Antibody Fv variants against a glyoxalase-like domain-containing protein

Target, a glyoxalase-like domain-containing protein from Actinomycetes: MATPWTLGCDAQDPQRQATFWAAALGYVREPGFEEPDAASIVDPDGVGPAIGWLRVPEAKSAKNRIHLDIRVAGEPPWDWPVRAGLIRAKVEQLRGLGASTVREEAYTDEEGRSILGHVVMQDPEGNEFCVA

Starting Fv, numbered sequentially along VH and along VL: VH: QVQLVQSGAEVKKPGASVKVSCKASGYTFTIGIISWVRQAPGQGLEWMGWIYVKTGKTNYAQKLQGRVTMTTDTSTSTAYMELRSLRSDDTAVYYCARESNWMMGLLDLWGRGTLVTVSS VL: DIQMTQSPSSVSASVGDRVTITCRASQGISYELAWYQQKPGKAPKLLIYAASYLGSGVPSRFSGSGSGTDFTLTISSLQPEDFATYYCQQLYSTPATFGGGTKVEIK

Predicted structure:
Amino acid sequence: MATPWTLGCDAQDPQRQATFWAAALGYVREPGFEEPDAASIVDPDGVGPAIGWLRVPEAKSAKNRIHLDIRVAGEPPWDWPVRAGLIRAKVEQLRGLGASTVREEAYTDEEGRSILGHVVMQDPEGNEFCVA
Amino acid sequence: QVQLVQSGAEVKKPGASVKVSCKASGYTFTIGIISWVRQAPGQGLEWMGWIYVKTGKTNYAQKLQGRVTMTTDTSTSTAYMELRSLRSDDTAVYYCARESNWMMGLLDLWGRGTLVTVSS
Amino acid sequence: DIQMTQSPSSVSASVGDRVTITCRASQGISYELAWYQQKPGKAPKLLIYAASYLGSGVPSRFSGSGSGTDFTLTISSLQPEDFATYYCQQLYSTPATFGGGTKVEIK
């Protein structure tokens, strides 16, 4: 039996971070949590943990120590071109919401072909995360 | 409008049971947590327990274990608290409140309270 | 259980006064403390969360501070509508226990 948990984050703009990550994860804003200096999002299906942000004045100054990985391509085994298409579609959605691409990570198979592994991105406040 | 509307005051005799209702509106009830807090006349606030609406999972204050049952009806967006084997020291105002999913324990929305008087 | 000790149990004050209420936890609770305001005949209302963050619609004359075991609620200039009972609540562990309350009365 696993211990329940939630994720707490700091942000200069909790409301923007909550809006971005709700869209990114298919989460919704926590109903009734309308605090001006904090924001909270929840899994509408009740499976994933709640995530929240508290307003702080300081900006991000170093690489984050916790990385979220957004899984859009399901589980192995994969059809690699289909998987790459799903990842790239998600990346474009997130760029439209204020994320930026840092880099793509790709493998070279034994035939010399490039296979997309994942994309490293930053959220609107520059926090690194991956799409895979 | 986000609100919790509680059932009306009740007068009970020792040994009876009481069931207080708490109807939620203006938010998605099924992903919420409802906590119950009581307040005896002239006294402070006492946490009674919570229910996680989606799963029906409950957590009760140890002193009330065995006497309290918290349930929900998602079709009517209503939470219920039943207290059995009432004693005179159960006389209190009973509040339902919405507990934050993220800041567990935080009660950011309260009902107006239901007075339960237990007297011989 | 974590016990929360509030002091004073009551305070008489005049409009415009600075009022300070303290709450002490029986063990460290980091910043996981809330304050509630309760007026006679009404339900409690969330005032402060995470020790120092103001709840929605709460006037800036209210402030919270502290971490660990010692916490303070301050009203910088008491207003007529601030006469109420104030409760702290720890959120660190179940059960999420309340302090005994502090009644702020008009002098």
């Amino acid at each position: 039996m696993a211990t329940p948990w939630t994720l707490g984050c700091d942000a200069q703009d909790p409301q923007r971070q909550a809006t971005f990550w709700a869209a990114a994860l298919g989460y919704v804003r926590e109903p009734g949590f309308e605090e001006p200096d904090a924001a909270s999002i929840v899994d509408p299906d009740g499976v994933g943990p709640a995530i929240g942000w508290l307003r702080v004045p300081e900006a991000k100054s170093a690489k984050n120590r916790i990385h979220l990985d957004i899984r859009v391509a399901g589980e192995p085994p994969w059809d690699w071109p289909v998987r790459a298409g799903l990842i790239r579609a998600k990346v474009e959605q997130l760029r439209g919401l204020g994320a930026s691409t840092v880099r793509e990570e790709a493998y070279t198979d034994e035939e010399g072909r490039s296979i997309l592994g994942h994309v490293v991105m930053q959220d609107p406040e520059g926090n690194e995360f991956c799409v895979a | 409008q986000v609100q919790l509307v509680q059932s009306g005051a009740e007068v009970k005799k020792p040994g009876a049971s009481v069931k207080v209702s708490c109807k939620a509106s203006g938010y998605t009830f099924t992903i919420g947590i409802i906590s119950w807090v009581r307040q005896a006349p002239g006294q402070g606030l006492e946490w009674m327990g919570w229910i996680y609406v989606k799963t029906g999972k409950t957590n009760y204050a140890q002193k009330l274990q065995g006497r309290v049952t918290m349930t929900t009806d998602t079709s009517t967006s209503t939470a219920y608290m039943e207290l059995r084997s009432l004693r005179s020291d159960d006389t209190a105002v009973y509040y339902c409140a919405r507990e934050s999913n993220w800041m567990m324990g935080l009660l950011d929305l309260w009902g107006r309270g239901t007075l339960v008087t237990v007297s011989s | 259980d974590i016990q929360m000790t509030q002091s004073p149990s009551s305070v008489s004050a005049s409009v415009g006064d600075r009022v300070t209420i303290t709450c002490r936890a029986s063990q460290g609770i980091s910043y996981e403390l809330a304050w509630y305001q309760q007026k006679p005949g009404k339900a409690p209302k969330l005032l402060i969360y995470a020790a120092s963050y103001l709840g929605s619609g709460v006037p800036s004359r209210f402030s919270g501070s502290g971490s660990g075991t010692d916490f303070t609620l301050t009203i910088s200039s008491l207003q007529p509508e601030d006469f109420a009972t104030y409760y702290c609540q720890q959120l660190y562990s179940t059960p999420a226990t309340f302090g005994g309350g502090t009644k702020v009365e008009i002098k």

Every structure and reported effect comes from a model's prediction of the interface, not from measurement.

Candidate 1. VH T30S + VH K57E scores above the starting design. Neither position, in CDR-H1 and CDR-H2 respectively, holds a steady target contact before or after the change. Nearby VH T28 begins to pack against target P31, so the benefit may be indirect, perhaps a small shift of CDR-H1. This candidate becomes the current lead.

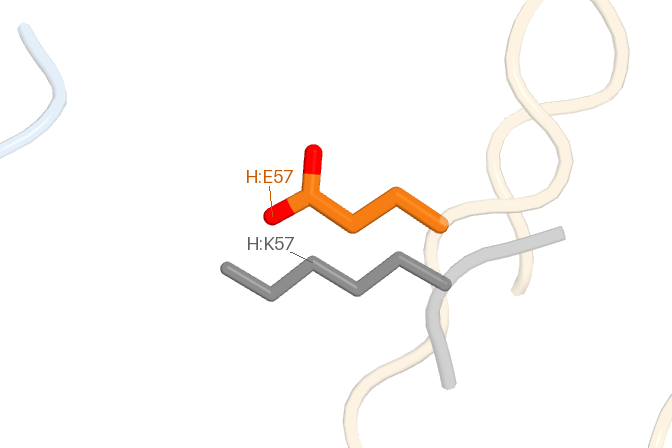
VH K57E, with no target residue near enough to draw; close-ups show the old side chain in gray, the new one in orange and target residues in blue. In every panel, a dashed line is a polar contact in that particular model; the description keeps to bonds found in a majority of the models.

Candidate 2. VH T28D + VL G55A is predicted to be helpful. VH D28 lies against target P31 as the threonine did, and VL position 55, in CDR-L2, still only grazes target E35. Elsewhere, VH W102 gains a backbone hydrogen bond to target T6, and VH D108 is no longer close to the like charge of target E35. Either shift could contribute, though neither can be traced to one substitution. Both substitutions are carried forward.

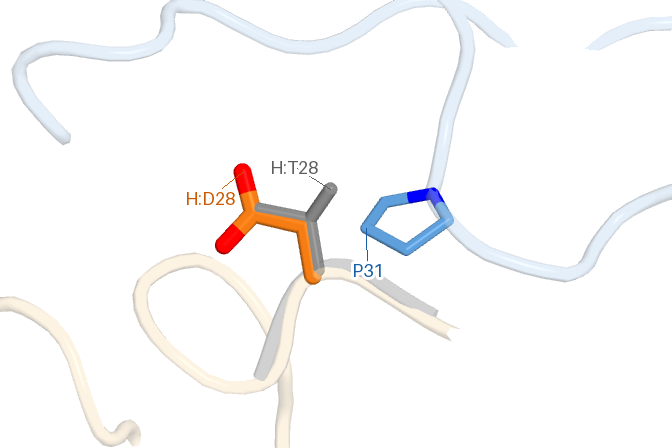
VH T28D beside target P31.

Candidate 3. VL Y53H + VL L54W underperforms the current lead in silico. In CDR-L2, VL Y53 packs against target D37 and L54 and hydrogen-bonds to the backbone of target R55. The shorter histidine keeps only the target L54 contact, while the tryptophan next to it merely brushes target E35 and P36. VL Y31 picks up packing on target L54, but VH D108 is again near target E35. Losing the tyrosine's reach is a plausible cost, and the pair is dropped.

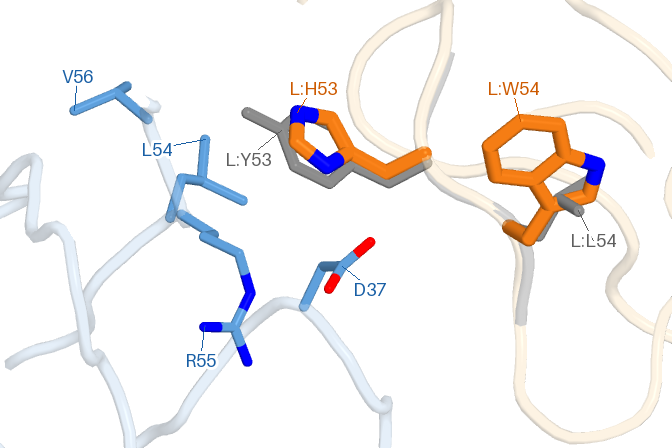
VL Y53H + VL L54W with target D37, L54, R55 and V56.

Candidate 4. VH T55V + VH N101D is strongly disfavored by the calculation, which finds no reliable placement for the Fv. In the current lead, VH T55 hardly reaches target G46, whereas VH N101, in CDR-H3, packs against target E30 and V42 and hydrogen-bonds to E30 through its backbone. Aspartate would put a negative charge beside that glutamate. Repulsion is a reasonable inference, although the valine's share is unknown. Neither substitution is kept.

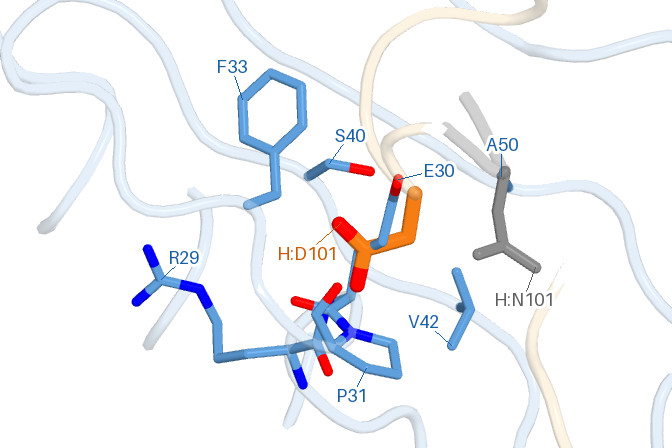
VH N101D overlaid on the earlier design's pose, with target E30, P31, F33 and V42.

Candidate 5. VH W102D + VH D108L scores far below the current lead. VH W102, in CDR-H3, packs against target G8, F33, S40 and the stretch from A50 to L54, mostly strand residues. It also hydrogen-bonds to the backbone of target L7 and, through its own backbone, to target T6 and E30. Aspartate retains only the T6 bond and the S40 contact. VH L108 removes a like charge near target E30 and reaches target F33, while VH R98 trades its target G32 contacts for a salt bridge to E30. These gains apparently cannot replace a broad aromatic surface, and the pair is set aside.

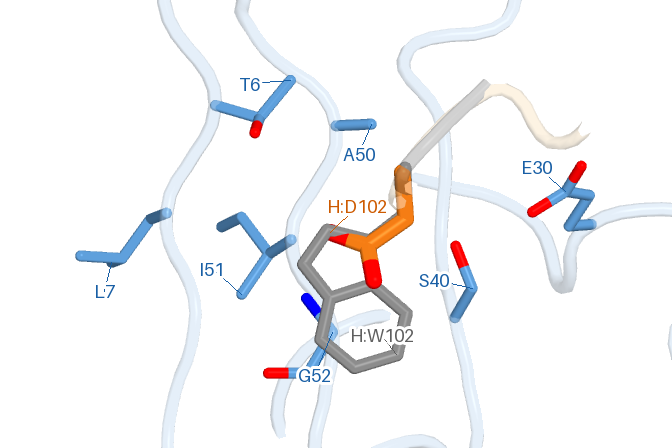
VH W102D with target T6, L7, E30, S40 and A50 to G52.

Candidate 6. VH R98Y + VH N101Y is computed to be unfavorable. At the base of CDR-H3, VH R98 packs against target G32 and hydrogen-bonds to its backbone. Tyrosine there touches target E30, P31 and G32, bonding to E30 and the P31 backbone. VH Y101 keeps its backbone bond to E30 and its V42 contact, but packs on target A50 in place of E30. Meanwhile VH W102 loses both bonds made by its backbone, VH D28 leaves target P31, and VH D108 nears target E35. The two rings may gain local contacts at the expense of the loop's fit. The current lead stands.

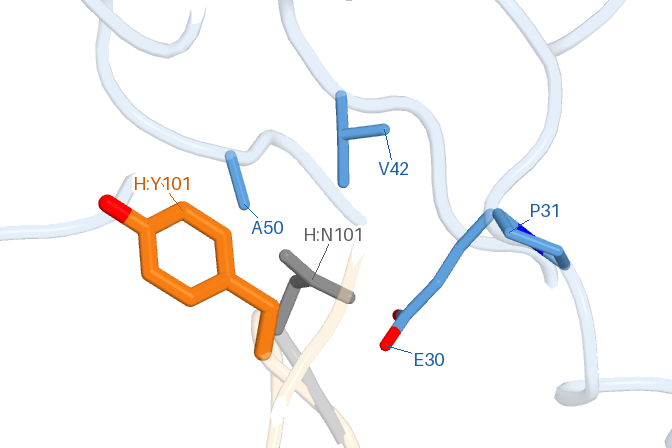
VH N101Y with target E30, P31, V42 and A50.

Candidate 7. VH E99Q + VH M103L outperforms the current lead in silico. Both positions are in CDR-H3. VH residue 99 only skims target E30 in either form, but glutamine removes a negative charge near that acid. At VH 103, methionine packing on target L54 gives way to leucine packing on target F33, a suitable partner for a branched hydrophobic side chain. Either charge relief or packing could explain the gain, and the two substitutions enter the current lead together.

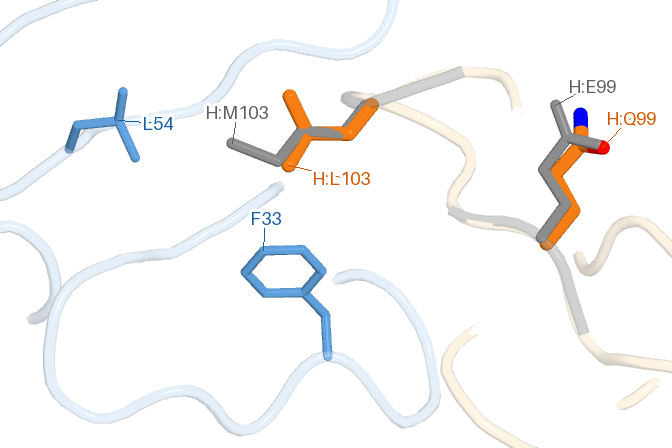
VH E99Q + VH M103L with target F33 and L54.

Candidate 8. VH Y52N + VH W102F is predicted to be very harmful. Asparagine gives up the CDR-H2 tyrosine's contact with target G46. Phenylalanine still covers target G8, S40, G52 and L54 and keeps the backbone bond to E30, but loses the T6 and L7 bonds and the packing on F33, A50, I51 and W53. VH S100 gains target F33, while VH L103 loses it and VL A50 loses target L54. Aromatic character alone seems insufficient at VH 102, where tryptophan offers both a larger ring system and an NH donor. The pair is discarded.

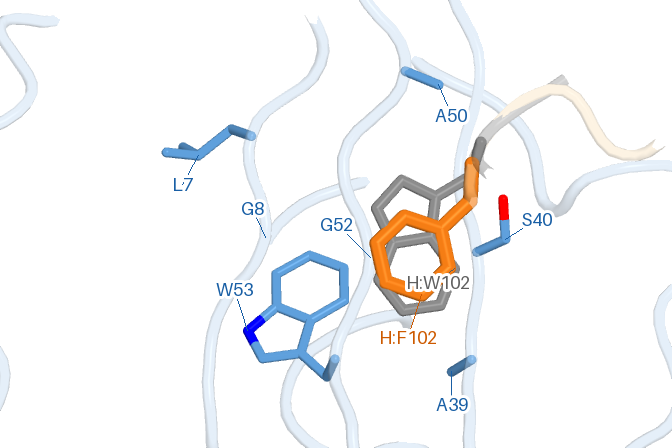
VH W102F with target L7, G8, S40, A50, G52 and W53.

Candidate 9. VH N101Q + VL E32K scores about level with the current lead. Glutamine preserves the backbone bond to target E30 and the packing on V42, though not the packing on E30. VL position 32, in CDR-L1, has no steady contact with either charge. VH D28 leaves target P31 and VH W102 loses its E30 bond, perhaps offset by VH D108 no longer sitting near E30. A neutral amide at VH 101 appears tolerated, consistent with charge being the trouble in candidate 4. Nothing is carried forward.

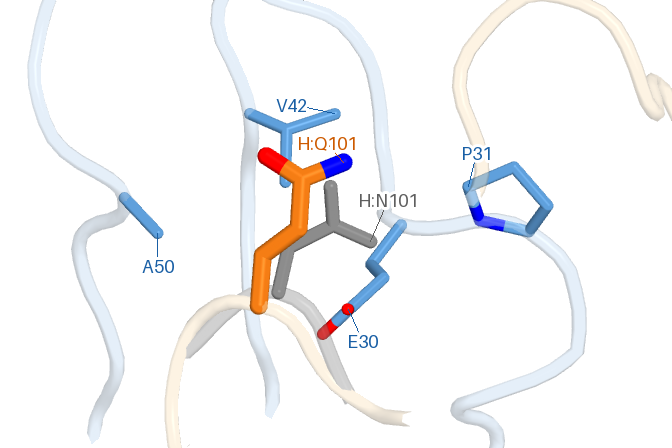
VH N101Q with target E30, P31, V42 and A50.

Candidate 10. For VH Y52F + VL Y53E, the computed effect is strongly unfavorable. Phenylalanine maintains the packing on target G46. Glutamate at VL 53, however, loses all the tyrosine's contacts with target D37, L54 and R55 and places a negative charge close to D37. Lost packing compounded by repulsion is the likelier explanation, and the current lead is retained.

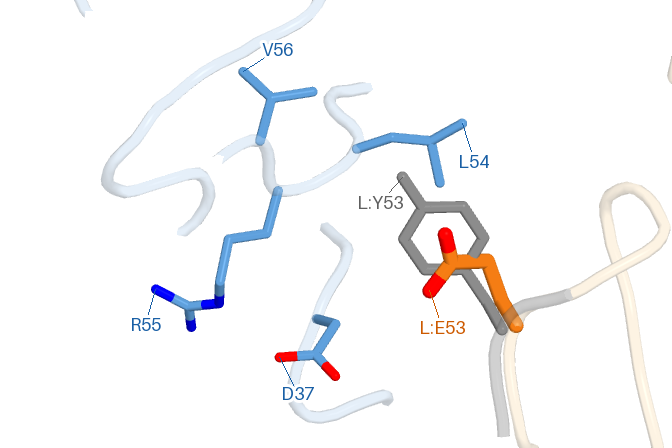
VL Y53E with target D37, L54, R55 and V56.

Candidate 11. VH D28A + VL S56K is predicted to be harmless, with no clear gain. Alanine still packs against target P31, suggesting that this contact needs no acid. Lysine in CDR-L2 keeps the serine's backbone bond to target E35 and adds packing and a salt bridge with target E34. Salt bridges at a loop's surface compete with water and often yield little, which may apply here. The pair is not adopted.

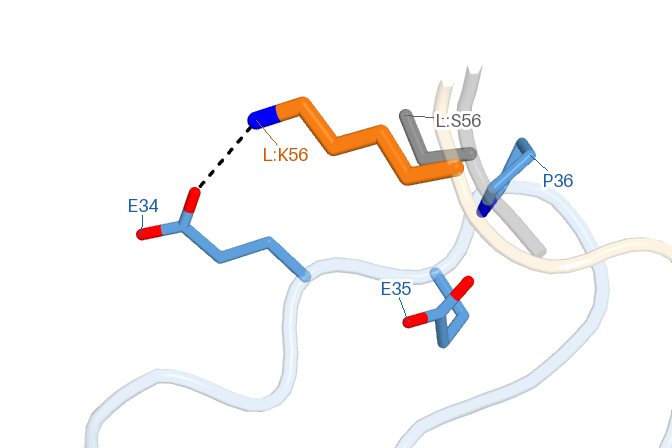
VL S56K with target E34, E35 and P36.

Candidate 12. VH K54H + VH L106A falls far below the current lead in score, and the complex cannot be modelled with confidence. In the current lead, VH K54 in CDR-H2 packs against target D45 and hydrogen-bonds to the P44 backbone, while VH L106 in CDR-H3 has only marginal contact with target F33. The histidine ring might fit poorly, or the leucine might support the shape of CDR-H3, but the contacts cannot settle this. Both substitutions are left behind.

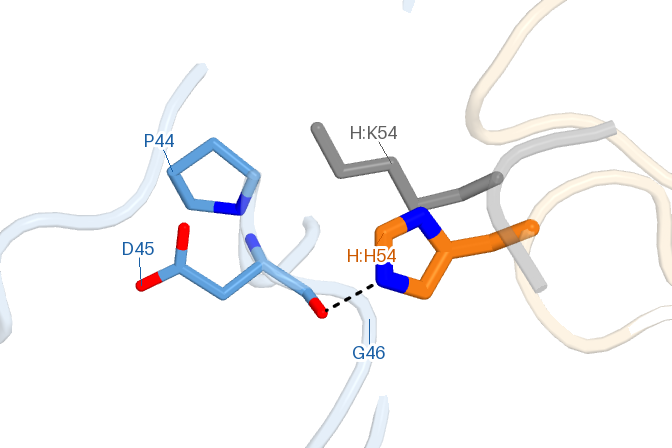
VH K54H with target P44, D45 and G46.

Candidate 13. VH I31F + VH S100A is heavily disfavored by the calculation, with no dependable binding mode predicted. In the current lead, VH I31 in CDR-H1 packs against target P31 and P44, and VH S100 in CDR-H3 hydrogen-bonds to target E30. Phenylalanine may be too bulky for the space by the two prolines, and alanine has no hydroxyl to offer the glutamate. Either could be responsible, and neither is kept.

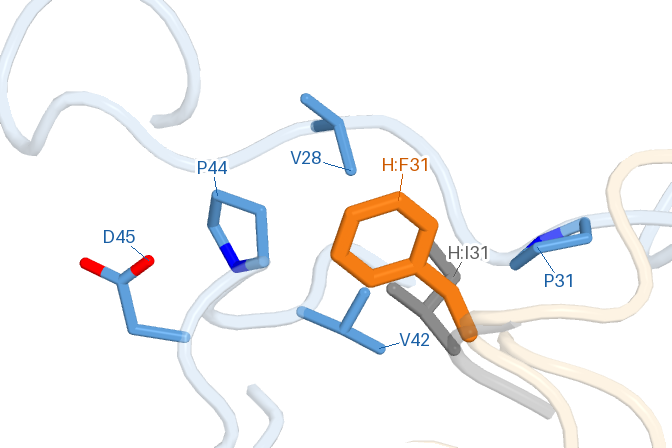
VH I31F overlaid on the earlier design's pose, with target V28, P31, V42, P44 and D45.

Candidate 14. VH Y52L + VL S56F performs much like the current lead in silico. Leucine only grazes target G46, where tyrosine packed against it. Phenylalanine retains the backbone bond to target E35 and adds packing on P36. Unless the two effects cancel, both positions are permissive, which points toward VH W102F as the larger cost in candidate 8. The current lead is unchanged.

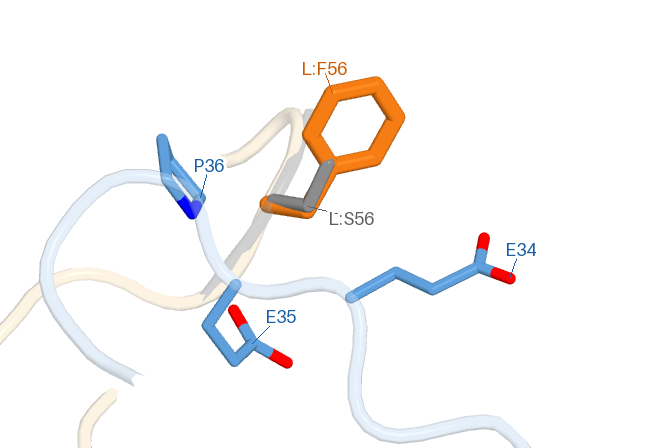
VL S56F with target E34, E35 and P36.

Candidate 15. VL Y53A + VL L54I is predicted to be harmful. Alanine makes no steady target contact, giving up the tyrosine's packing on target D37 and L54 and its bond to the R55 backbone. Isoleucine, like the leucine before it, scarcely meets target E35. As in candidates 3 and 10, the lower score accompanies loss of VL Y53, making that the probable cause. The pair is dropped.

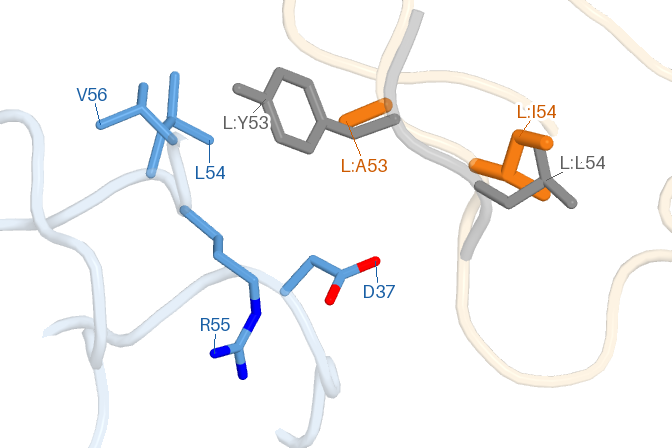
VL Y53A + VL L54I with target D37, L54, R55 and V56.

Candidate 16. VH I34T + VH K54A is computed to be roughly neutral. VH position 34, in CDR-H1, has no steady target contact with either side chain. Alanine at VH 54 loses the bond to target P44 and only brushes D45 and G46. The lysine's contacts therefore seem dispensable, so candidate 12 more likely suffers from the histidine itself or from VH L106A. The current lead stays.

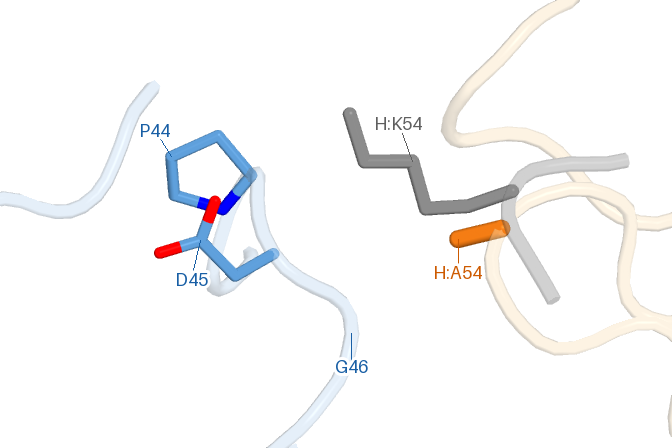
VH K54A with target P44, D45 and G46.

The best design overall is candidate 7, which carries VH T28D + T30S + K57E + E99Q + M103L and VL G55A. It scores far above the starting design and has a confidently predicted interface.

Final sequence: VH: QVQLVQSGAEVKKPGASVKVSCKASGYDFSIGIISWVRQAPGQGLEWMGWIYVKTGETNYAQKLQGRVTMTTDTSTSTAYMELRSLRSDDTAVYYCARQSNWLMGLLDLWGRGTLVTVSS VL: DIQMTQSPSSVSASVGDRVTITCRASQGISYELAWYQQKPGKAPKLLIYAASYLASGVPSRFSGSGSGTDFTLTISSLQPEDFATYYCQQLYSTPATFGGGTKVEIK

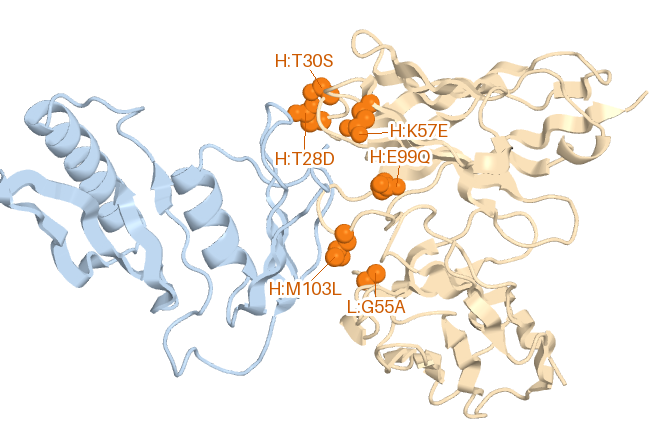
The final complex, with the target in pale blue, the binder in pale orange and side chains that differ from the start as orange spheres.

All substitutions are tested in pairs, so preferences at single positions are inferences. The predictions chiefly favor two aromatic anchors: tryptophan at VH 102, spread across target G8, F33, S40 and A50 to L54 and bonded to the L7 backbone, and tyrosine at VL 53, spanning target D37, L54 and R55. Around target E30 they favor uncharged polar side chains, with glutamine at VH 99, serine at VH 100 and an amide at VH 101. They also support leucine at VH 103 against target F33, isoleucine at VH 31 against target P31 and P44, and arginine at VH 98 against the target G32 backbone.

VH 28, VH 52 and VL 56 appear more forgiving, and VH 54 accepts alanine. Extra contacts with target E34 or P36 bring no evident predicted benefit. The calculations argue against shrinking either anchor, placing acids at VH 101 or VL 53 beside target E30 or D37, and introducing bulky rings at VH 31 or at VH 98 and 101 together.